Side-chain replacements in a minibinder against nucleoside phosphorylase

The target is nucleoside phosphorylase from Arcobacteraceae.

Target sequence: MSQILIHTTSIIEAKPIIDFFNLQKLENSNKNEIYSNDDILLIISGVSKDLIVKSLDYIFKNYSISKAFDLSIASCSDGSIALGTLFCTNRFIGGLNFANVTTVEQSLETDENLDTLLVDKQALFFSQICKENIKDFYILKIVSDYFDEVEPTNEKIFELINNSILKWKNLI

Starting binder: MSERLKFLKALLEEIKQGKDTPSKHKIELADDITEEDEEVLIEIFEAGRAGGKKVYFLFYPDN

Co-folded model of the target and the binder:
Amino acid sequence: MSQILIHTTSIIEAKPIIDFFNLQKLENSNKNEIYSNDDILLIISGVSKDLIVKSLDYIFKNYSISKAFDLSIASCSDGSIALGTLFCTNRFIGGLNFANVTTVEQSLETDENLDTLLVDKQALFFSQICKENIKDFYILKIVSDYFDEVEPTNEKIFELINNSILKWKNLI
Amino acid sequence: MSERLKFLKALLEEIKQGKDTPSKHKIELADDITEEDEEVLIEIFEAGRAGGKKVYFLFYPDN
């Protein structure tokens, strides 16, 4: 039986998804934080290359995955784009906003020298692992800030991800 | 050929020239784009990336 993978790096981003899909925490997952139902497997990897690679390697080794999603907030270099706007960054699909993303390990304070609309901390590493394991995957980003503002609160992040679910759930 | 497709092909040529073109290209679309439109949009994206331009596509609100 194969499942849909949703990858997140934080519990704040995961929680609205866990609630929406009624996912239950799996016990004894070799120190991995995994939530699931019959159809969906969600992993919370943590925010670093090493954590993302280890978590995804564990998933693809131990589970049969038919489709995968990377889900996170991202900083945006165009202030005219509303907070909460959803982009796909790896697949052009009519009706779905499309833009490139740059993955960084440390937050940027400006968009100077940036040649992509979006910046995140995970897409590159997720993509590298998925390319070795699965053909059907999506990298989805929700605009959370414009670099020059106070970082979004956990409450705001929850709200942005929560409001996004109806926009991408049909891809599952 | 549709007016949208003509516009997109002209935009592609403009980006390929590179000279005196904007550094950002926000392209707003309806969700009724054709396969021919899609092919040109992909070329626009790749040409912009090769030229160091930010190219991104916005579709009208979900409705």

Every structure and outcome here is a computed prediction, and none is a laboratory measurement.

Each round is judged against the parent, the best design so far. Does Y56→L, in the binder's second strand, make it stick better to the target?

Prediction: No, modelled binding is far worse. Y56 hydrogen-bonds to target D78 and rests against D78, I81, A99 and L117. Leucine has neither the hydroxyl nor the broad ring, which may be why the variant cannot be placed reliably on the target.

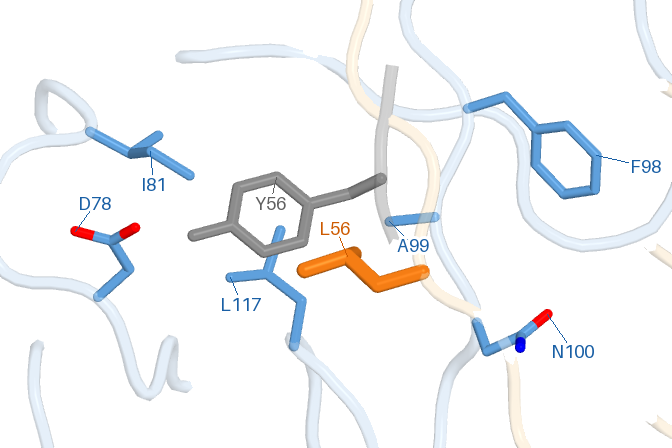
Y56→L among target D78, I81, A99 and L117, with the old side chain gray, the new one orange and target residues blue. Dashes in these pictures mark polar contacts in a single prediction; the text counts only contacts that most of the models share.

Is a variant with E38→I and F45→M, both in the binder's second helix, worth synthesizing for tighter binding?

Prediction: No, it is expected to bind worse. I38 touches target F92 as the glutamate does, but M45 gives up the phenylalanine's hold on target F98 and N100, and binder I33 leaves F92. Position 45 is a plausible cause, though the paired replacements cannot be separated.

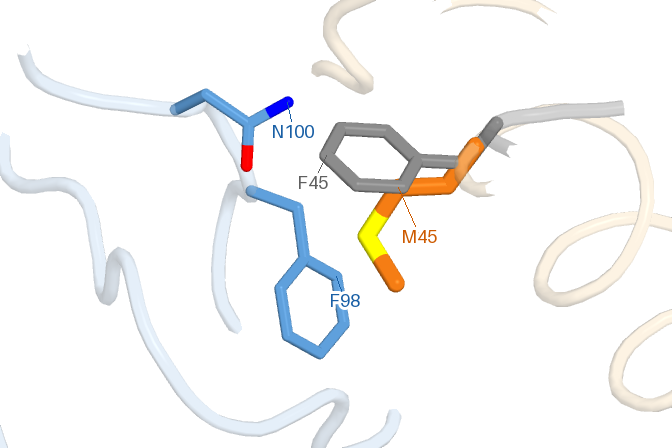
F45→M beside target F98 and N100.

Is the binder improved by S23→K, in one of its loops?

Prediction: It appears so; computed binding improves. Neither serine nor lysine makes a lasting contact with the target here, so the contacts do not explain the gain. This variant becomes the parent.

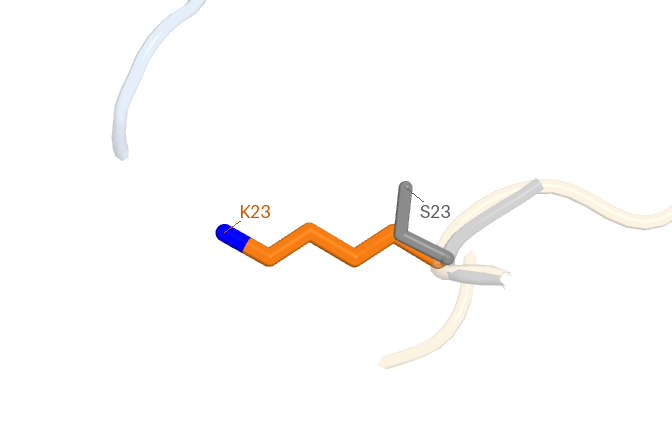
S23→K, with no target residue near enough to draw.

Would one anticipate F57→D, in the second strand, to bind less well than the parent?

Prediction: Yes, much weaker binding is anticipated. Binder F57 lies against target F92 and F98, and its backbone hydrogen-bonds to that of F98. With aspartate, no convincing complex forms, probably because a charge is costly to pull out of water and bury beside aromatic rings.

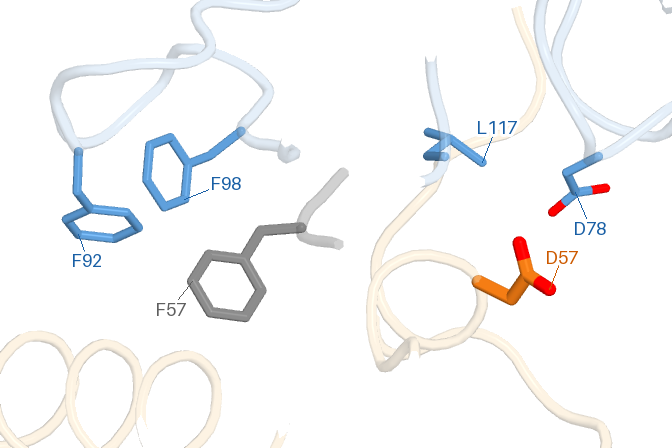
F57→D laid onto the parent's pose, near target F92 and F98.

What is the verdict on K26→T, in the binder's first strand?

Prediction: Detrimental to modelled binding. K26 forms a salt bridge with target D78 and a hydrogen bond with S80, whereas threonine only grazes D78. The parent's salt bridge from binder K54 to target D111 also goes. A short, neutral side chain seems a poor substitute for lysine's reach and charge.

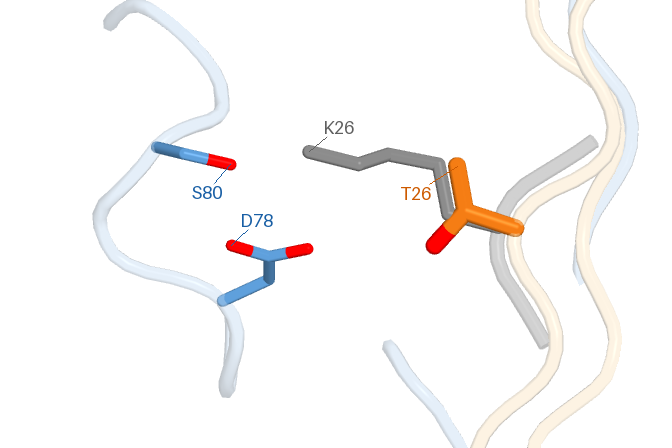
K26→T beside target D78 and S80.

What happens to binding if we go with F59→S, in the second strand?

Prediction: Computed binding gets much weaker. Binder F59 spreads over target F92, G94, G95 and L96, with a backbone hydrogen bond to N97. Glycines leave a loop's backbone open for a flat ring to lie on. Serine presumably cannot cover that surface, and the variant has no dependable placement.

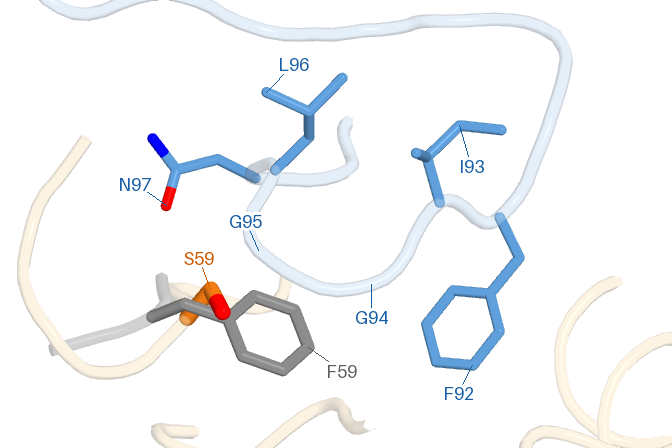
F59→S beside the target loop from F92 to N97.

Does L58→F, also in the second strand, give the binder a better grip?

Prediction: No, predicted binding is far worse. In the parent, L58 nestles against target I81, F87 and N97. Phenylalanine keeps only N97, and binder K26 loses its bonds to target D78 and S80. Both side chains are hydrophobic, so the trouble is probably shape, with the larger ring disturbing the fit nearby.

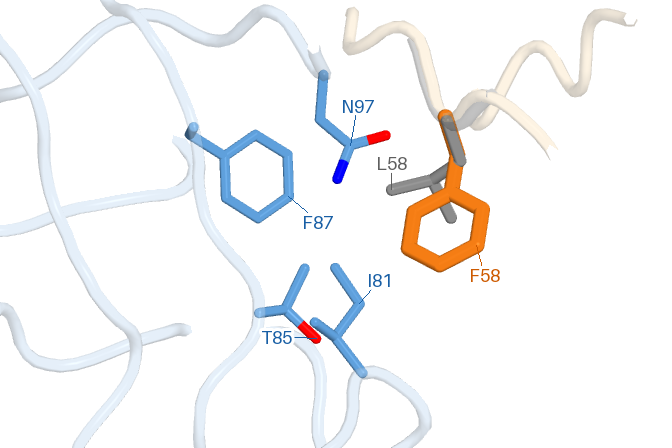
L58→F among target I81, T85, F87 and N97.

If tighter binding is the goal, is it worth making E38→Y in the second helix together with K54→Y in the second strand?

Prediction: No, it is expected to bind far worse. Y38 keeps target F92 and adds hydrogen bonds to the backbone of I93, G94 and G95. Y54 sits against target N100, D115 and T116, but lacks lysine's hydrogen bond to S77 and salt bridge with D111. Binder K23 and K24 pick up contacts around target D115, while binder I33 and F59 leave target F92, and binder F45 leaves target A99. New hydrogen bonds evidently guarantee nothing, and neither replacement can be blamed alone.

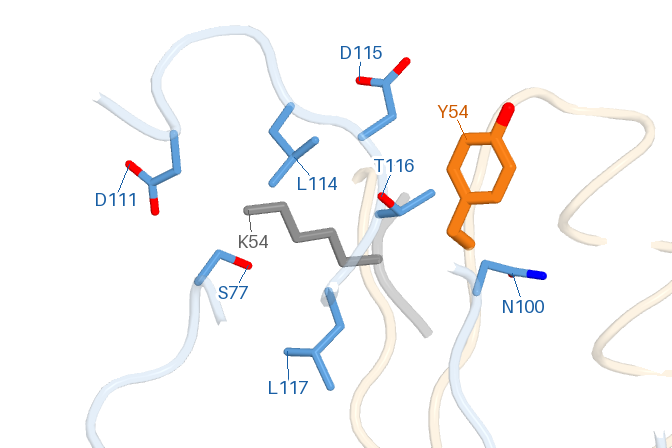
K54→Y among target S77, N100, D111, D115 and T116.

Is the binder improved by R49→S in the second helix combined with F57→N in the second strand?

Prediction: It appears not; modelled binding worsens sharply. R49 only brushes target N100, whereas F57 sits against target F92 and F98, and the variant finds no settled position. A polar amide beside those rings is the likelier culprit, echoing aspartate, but this round does not isolate it.

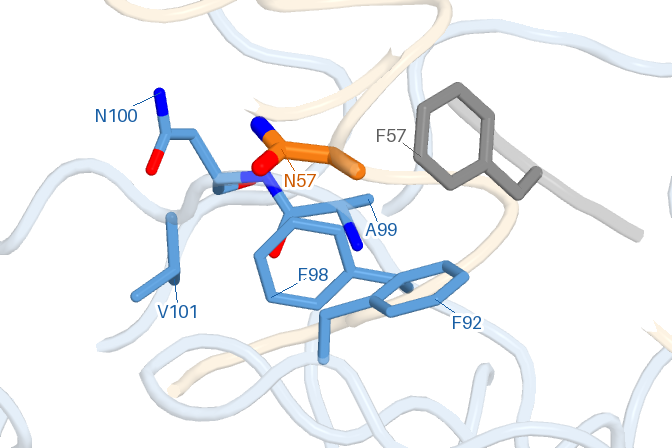
F57→N laid onto the parent's pose, near target F92, F98 and N100.

Should we expect K26→E, in the first strand, to bind less well than the parent?

Prediction: Yes, far weaker binding is expected. The lysine's bonds to target D78 and S80 give way to a negative charge close to D78. Threonine merely removes the attraction, while glutamate probably adds repulsion, which would account for the larger penalty.

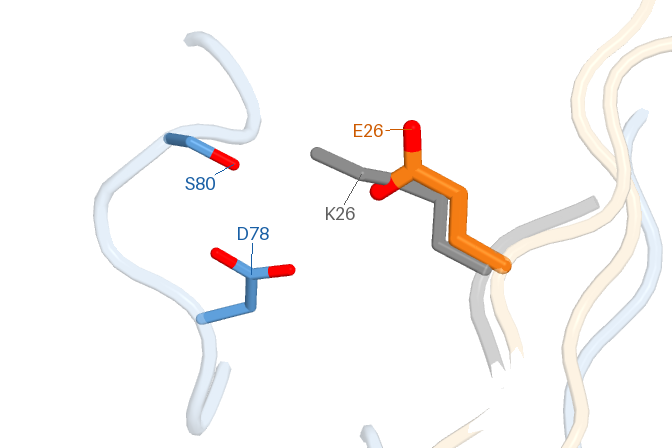
K26→E beside target D78 and S80.

And the verdict on G52→K, in a binder loop, with L58→N in the second strand?

Prediction: Strongly detrimental to computed binding. G52 hardly reaches target D115, L58 fits against target I81, F87 and N97, and the variant yields no trustworthy complex. Asparagine may be too polar for that largely greasy patch, or the loop may need glycine's flexibility; the pair leaves both possibilities open.

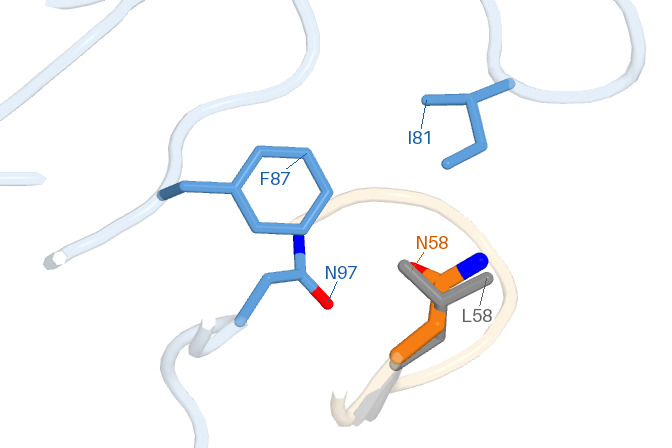
L58→N among target I81, F87 and N97.

What happens to binding with K54→I, in the second strand?

Prediction: Modelled binding improves. Isoleucine surrenders the lysine's bonds to target S77 and D111, stays against D115 and T116, and reaches L117. Binder K24 now touches target S77 and takes over the salt bridge with D111, while binder K23 pairs with target D115. A branched hydrophobic residue suits a strand, and here it seems to add packing while other lysines handle the charges. K54→I joins S23→K in the parent.

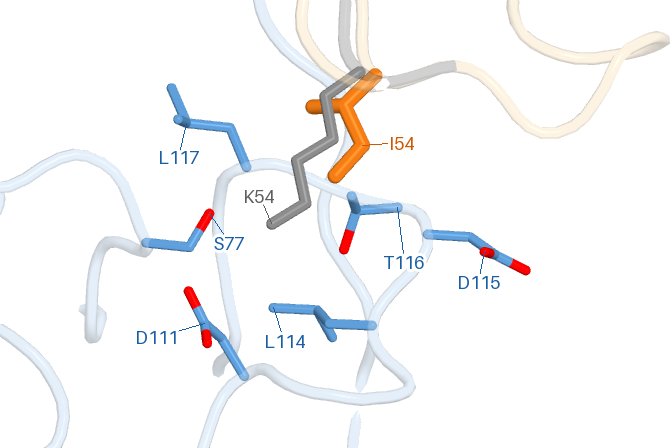
K54→I among target S77, D111, D115, T116 and L117.

Does the binder stick better with I42→N in the second helix and I54→Y in the second strand?

Prediction: No, predicted binding is far worse. In the parent, I42 leans on target F92 and I54 on target D115, T116 and L117. With both replaced, the binder's placement becomes uncertain. Lost hydrophobic cover on F92 and excess bulk at position 54 could each contribute.

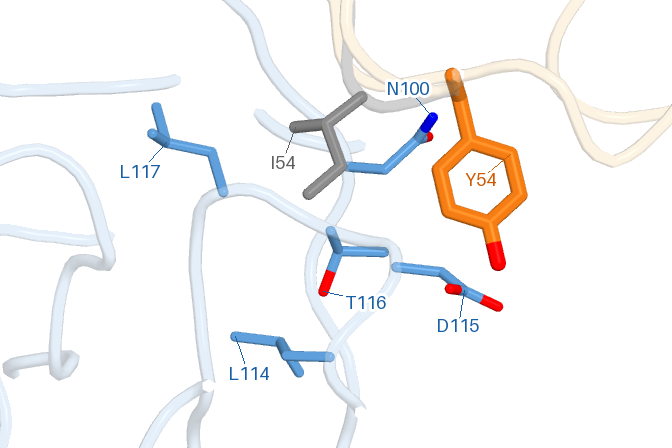
I54→Y among target N100, L114, D115, T116 and L117.

Is F57→I, in the second strand, worth synthesizing for a tighter binder?

Prediction: Probably not; computed binding looks about the same. Isoleucine still meets target F92 and F98 and keeps the backbone hydrogen bond to F98, so the ring seems dispensable. Binder F45 gains contact with F92, while binder K23 and K24 lose their salt bridges. The parent keeps F57.

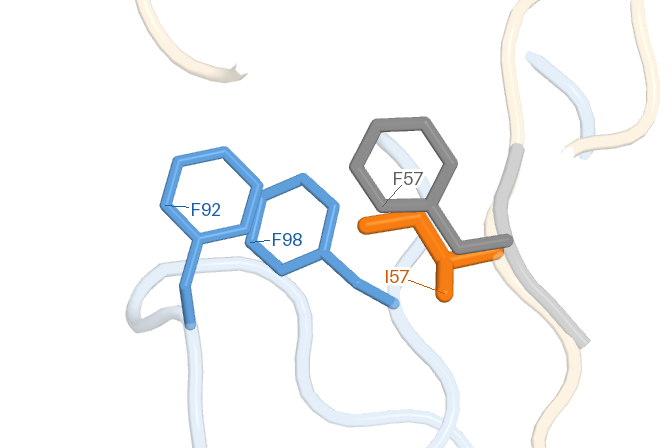
F57→I beside target F92 and F98.

Is the binder improved by F57→M at that same strand position?

Prediction: It appears not; modelled binding hardly changes. Methionine also preserves the packing against target F92 and F98 and the backbone bond, with the same shifts at binder F45, K23 and K24. A flexible nonpolar chain apparently serves as well as a branched one.

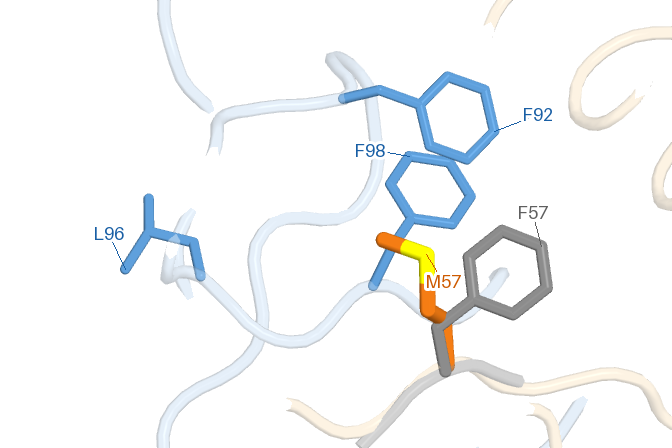
F57→M beside target F92, L96 and F98.

Would one anticipate weaker binding from F57→D now that the parent carries I54?

Prediction: Yes, much weaker binding is again anticipated. The seat of binder F57 on target F92 and F98 gives way to no reliable arrangement at all. The gain at position 54 does not seem to offset a charge in this hydrophobic spot.

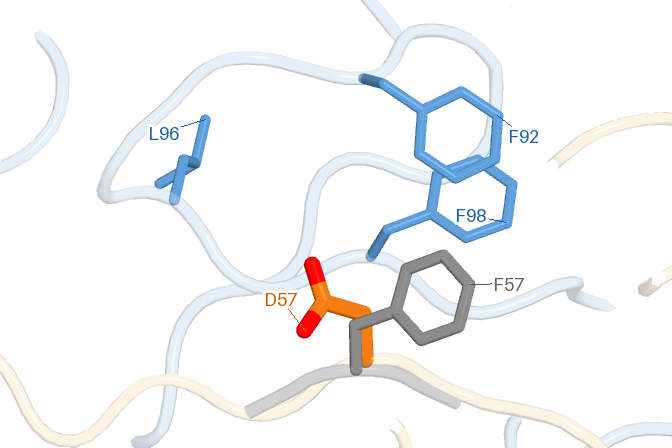
F57→D beside target F92, L96 and F98.

What verdict would you give F57→A?

Prediction: Roughly neutral for computed binding. Alanine loses the side-chain packing on target F92 and F98 but keeps the backbone hydrogen bond to F98. Binder F45 gains target F92 and leaves N100, perhaps compensating, and binder K24 loses its salt bridge with target D111. Backbone pairing and nonpolar character thus seem to matter more here than size. The parent is unchanged.

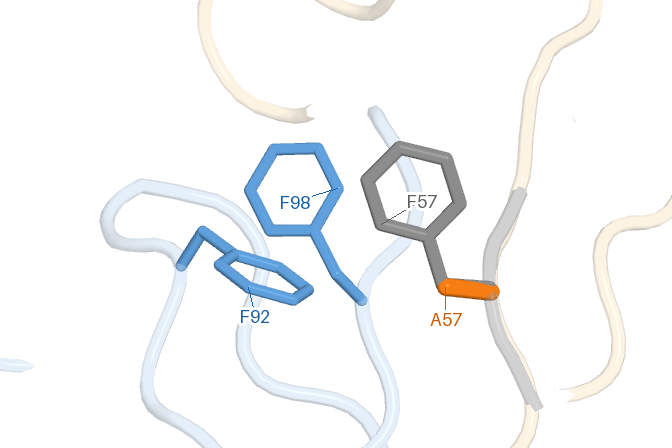
F57→A beside target F92 and F98.

What happens to binding if we choose I54→W, in the second strand?

Prediction: Modelled binding gets far weaker. Tryptophan keeps target D115 and T116, adds S77, D111 and L114, and hydrogen-bonds to the backbone of L114 and D115. However, it misses L117, and binder K24 loses its bonds to target S77 and D111. The large ring probably displaces interactions worth more than those it brings.

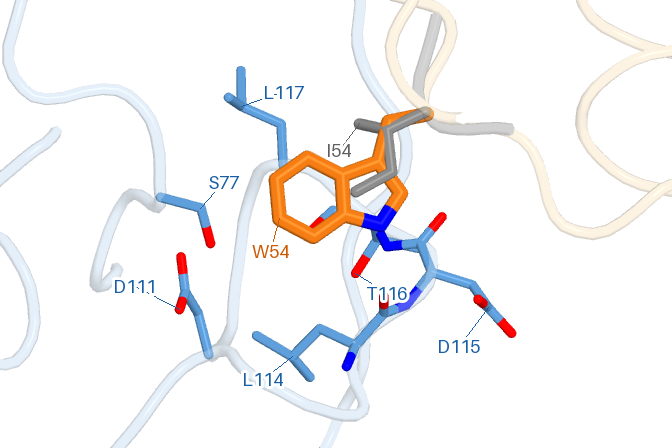
I54→W among target S77, D111, L114, D115, T116 and L117.

Do E38→I and F45→N, both in the second helix, make the binder stick better?

Prediction: Yes, predicted binding improves. I38 stays against target F92. Where F45 rests on target F98 and N100, N45 touches F92 and F98 and hydrogen-bonds to N100. Binder I33 gains target G94, while binder L41 and F59 leave F92. Since E38→I fares worse when paired with F45→M, the amide's hydrogen bond is an attractive explanation, but the parents differ and neither replacement is tested alone. Both are kept.

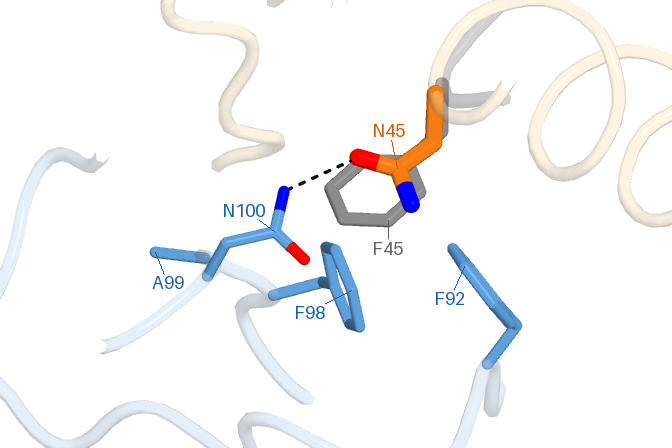
F45→N among target F92, F98, A99 and N100.

The best design of the series therefore carries S23→K, E38→I, F45→N and K54→I. Its modelled interface is confident, and it is predicted to bind far better than the start.

Final binder: MSERLKFLKALLEEIKQGKDTPKKHKIELADDITEEDIEVLIEINEAGRAGGKIVYFLFYPDN

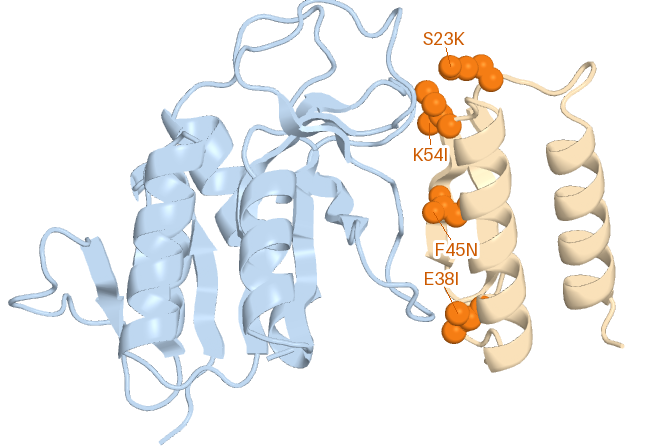
The whole final complex, with the target pale blue, the binder pale orange and the side chains that differ from the start as orange spheres.

So what does this target want from a binder? The predictions favor an interface carried by the binder's second strand, with its backbone paired to target F98. Along that strand they prefer isoleucine at 54 against target D115 to L117, tyrosine at 56 bonding to target D78, leucine at 58 beside target F87, and phenylalanine at 59 over the target's glycine-rich loop. Position 57 accepts nonpolar side chains from alanine to phenylalanine.

Around the strand, the predictions favor lysines at binder positions 23, 24 and 26, facing the target's acidic and polar loops. In the second helix they favor isoleucines at 38 and 42 against target F92, in combination with an asparagine at 45 that reaches target N100.

They disfavor a negative charge at binder position 26 or 57, smaller replacements such as leucine at 56 or serine at 59, and bulky aromatic rings at 54 or 58. Asparagine at 42, 57 or 58 also looks unwelcome, though each appears only alongside another replacement.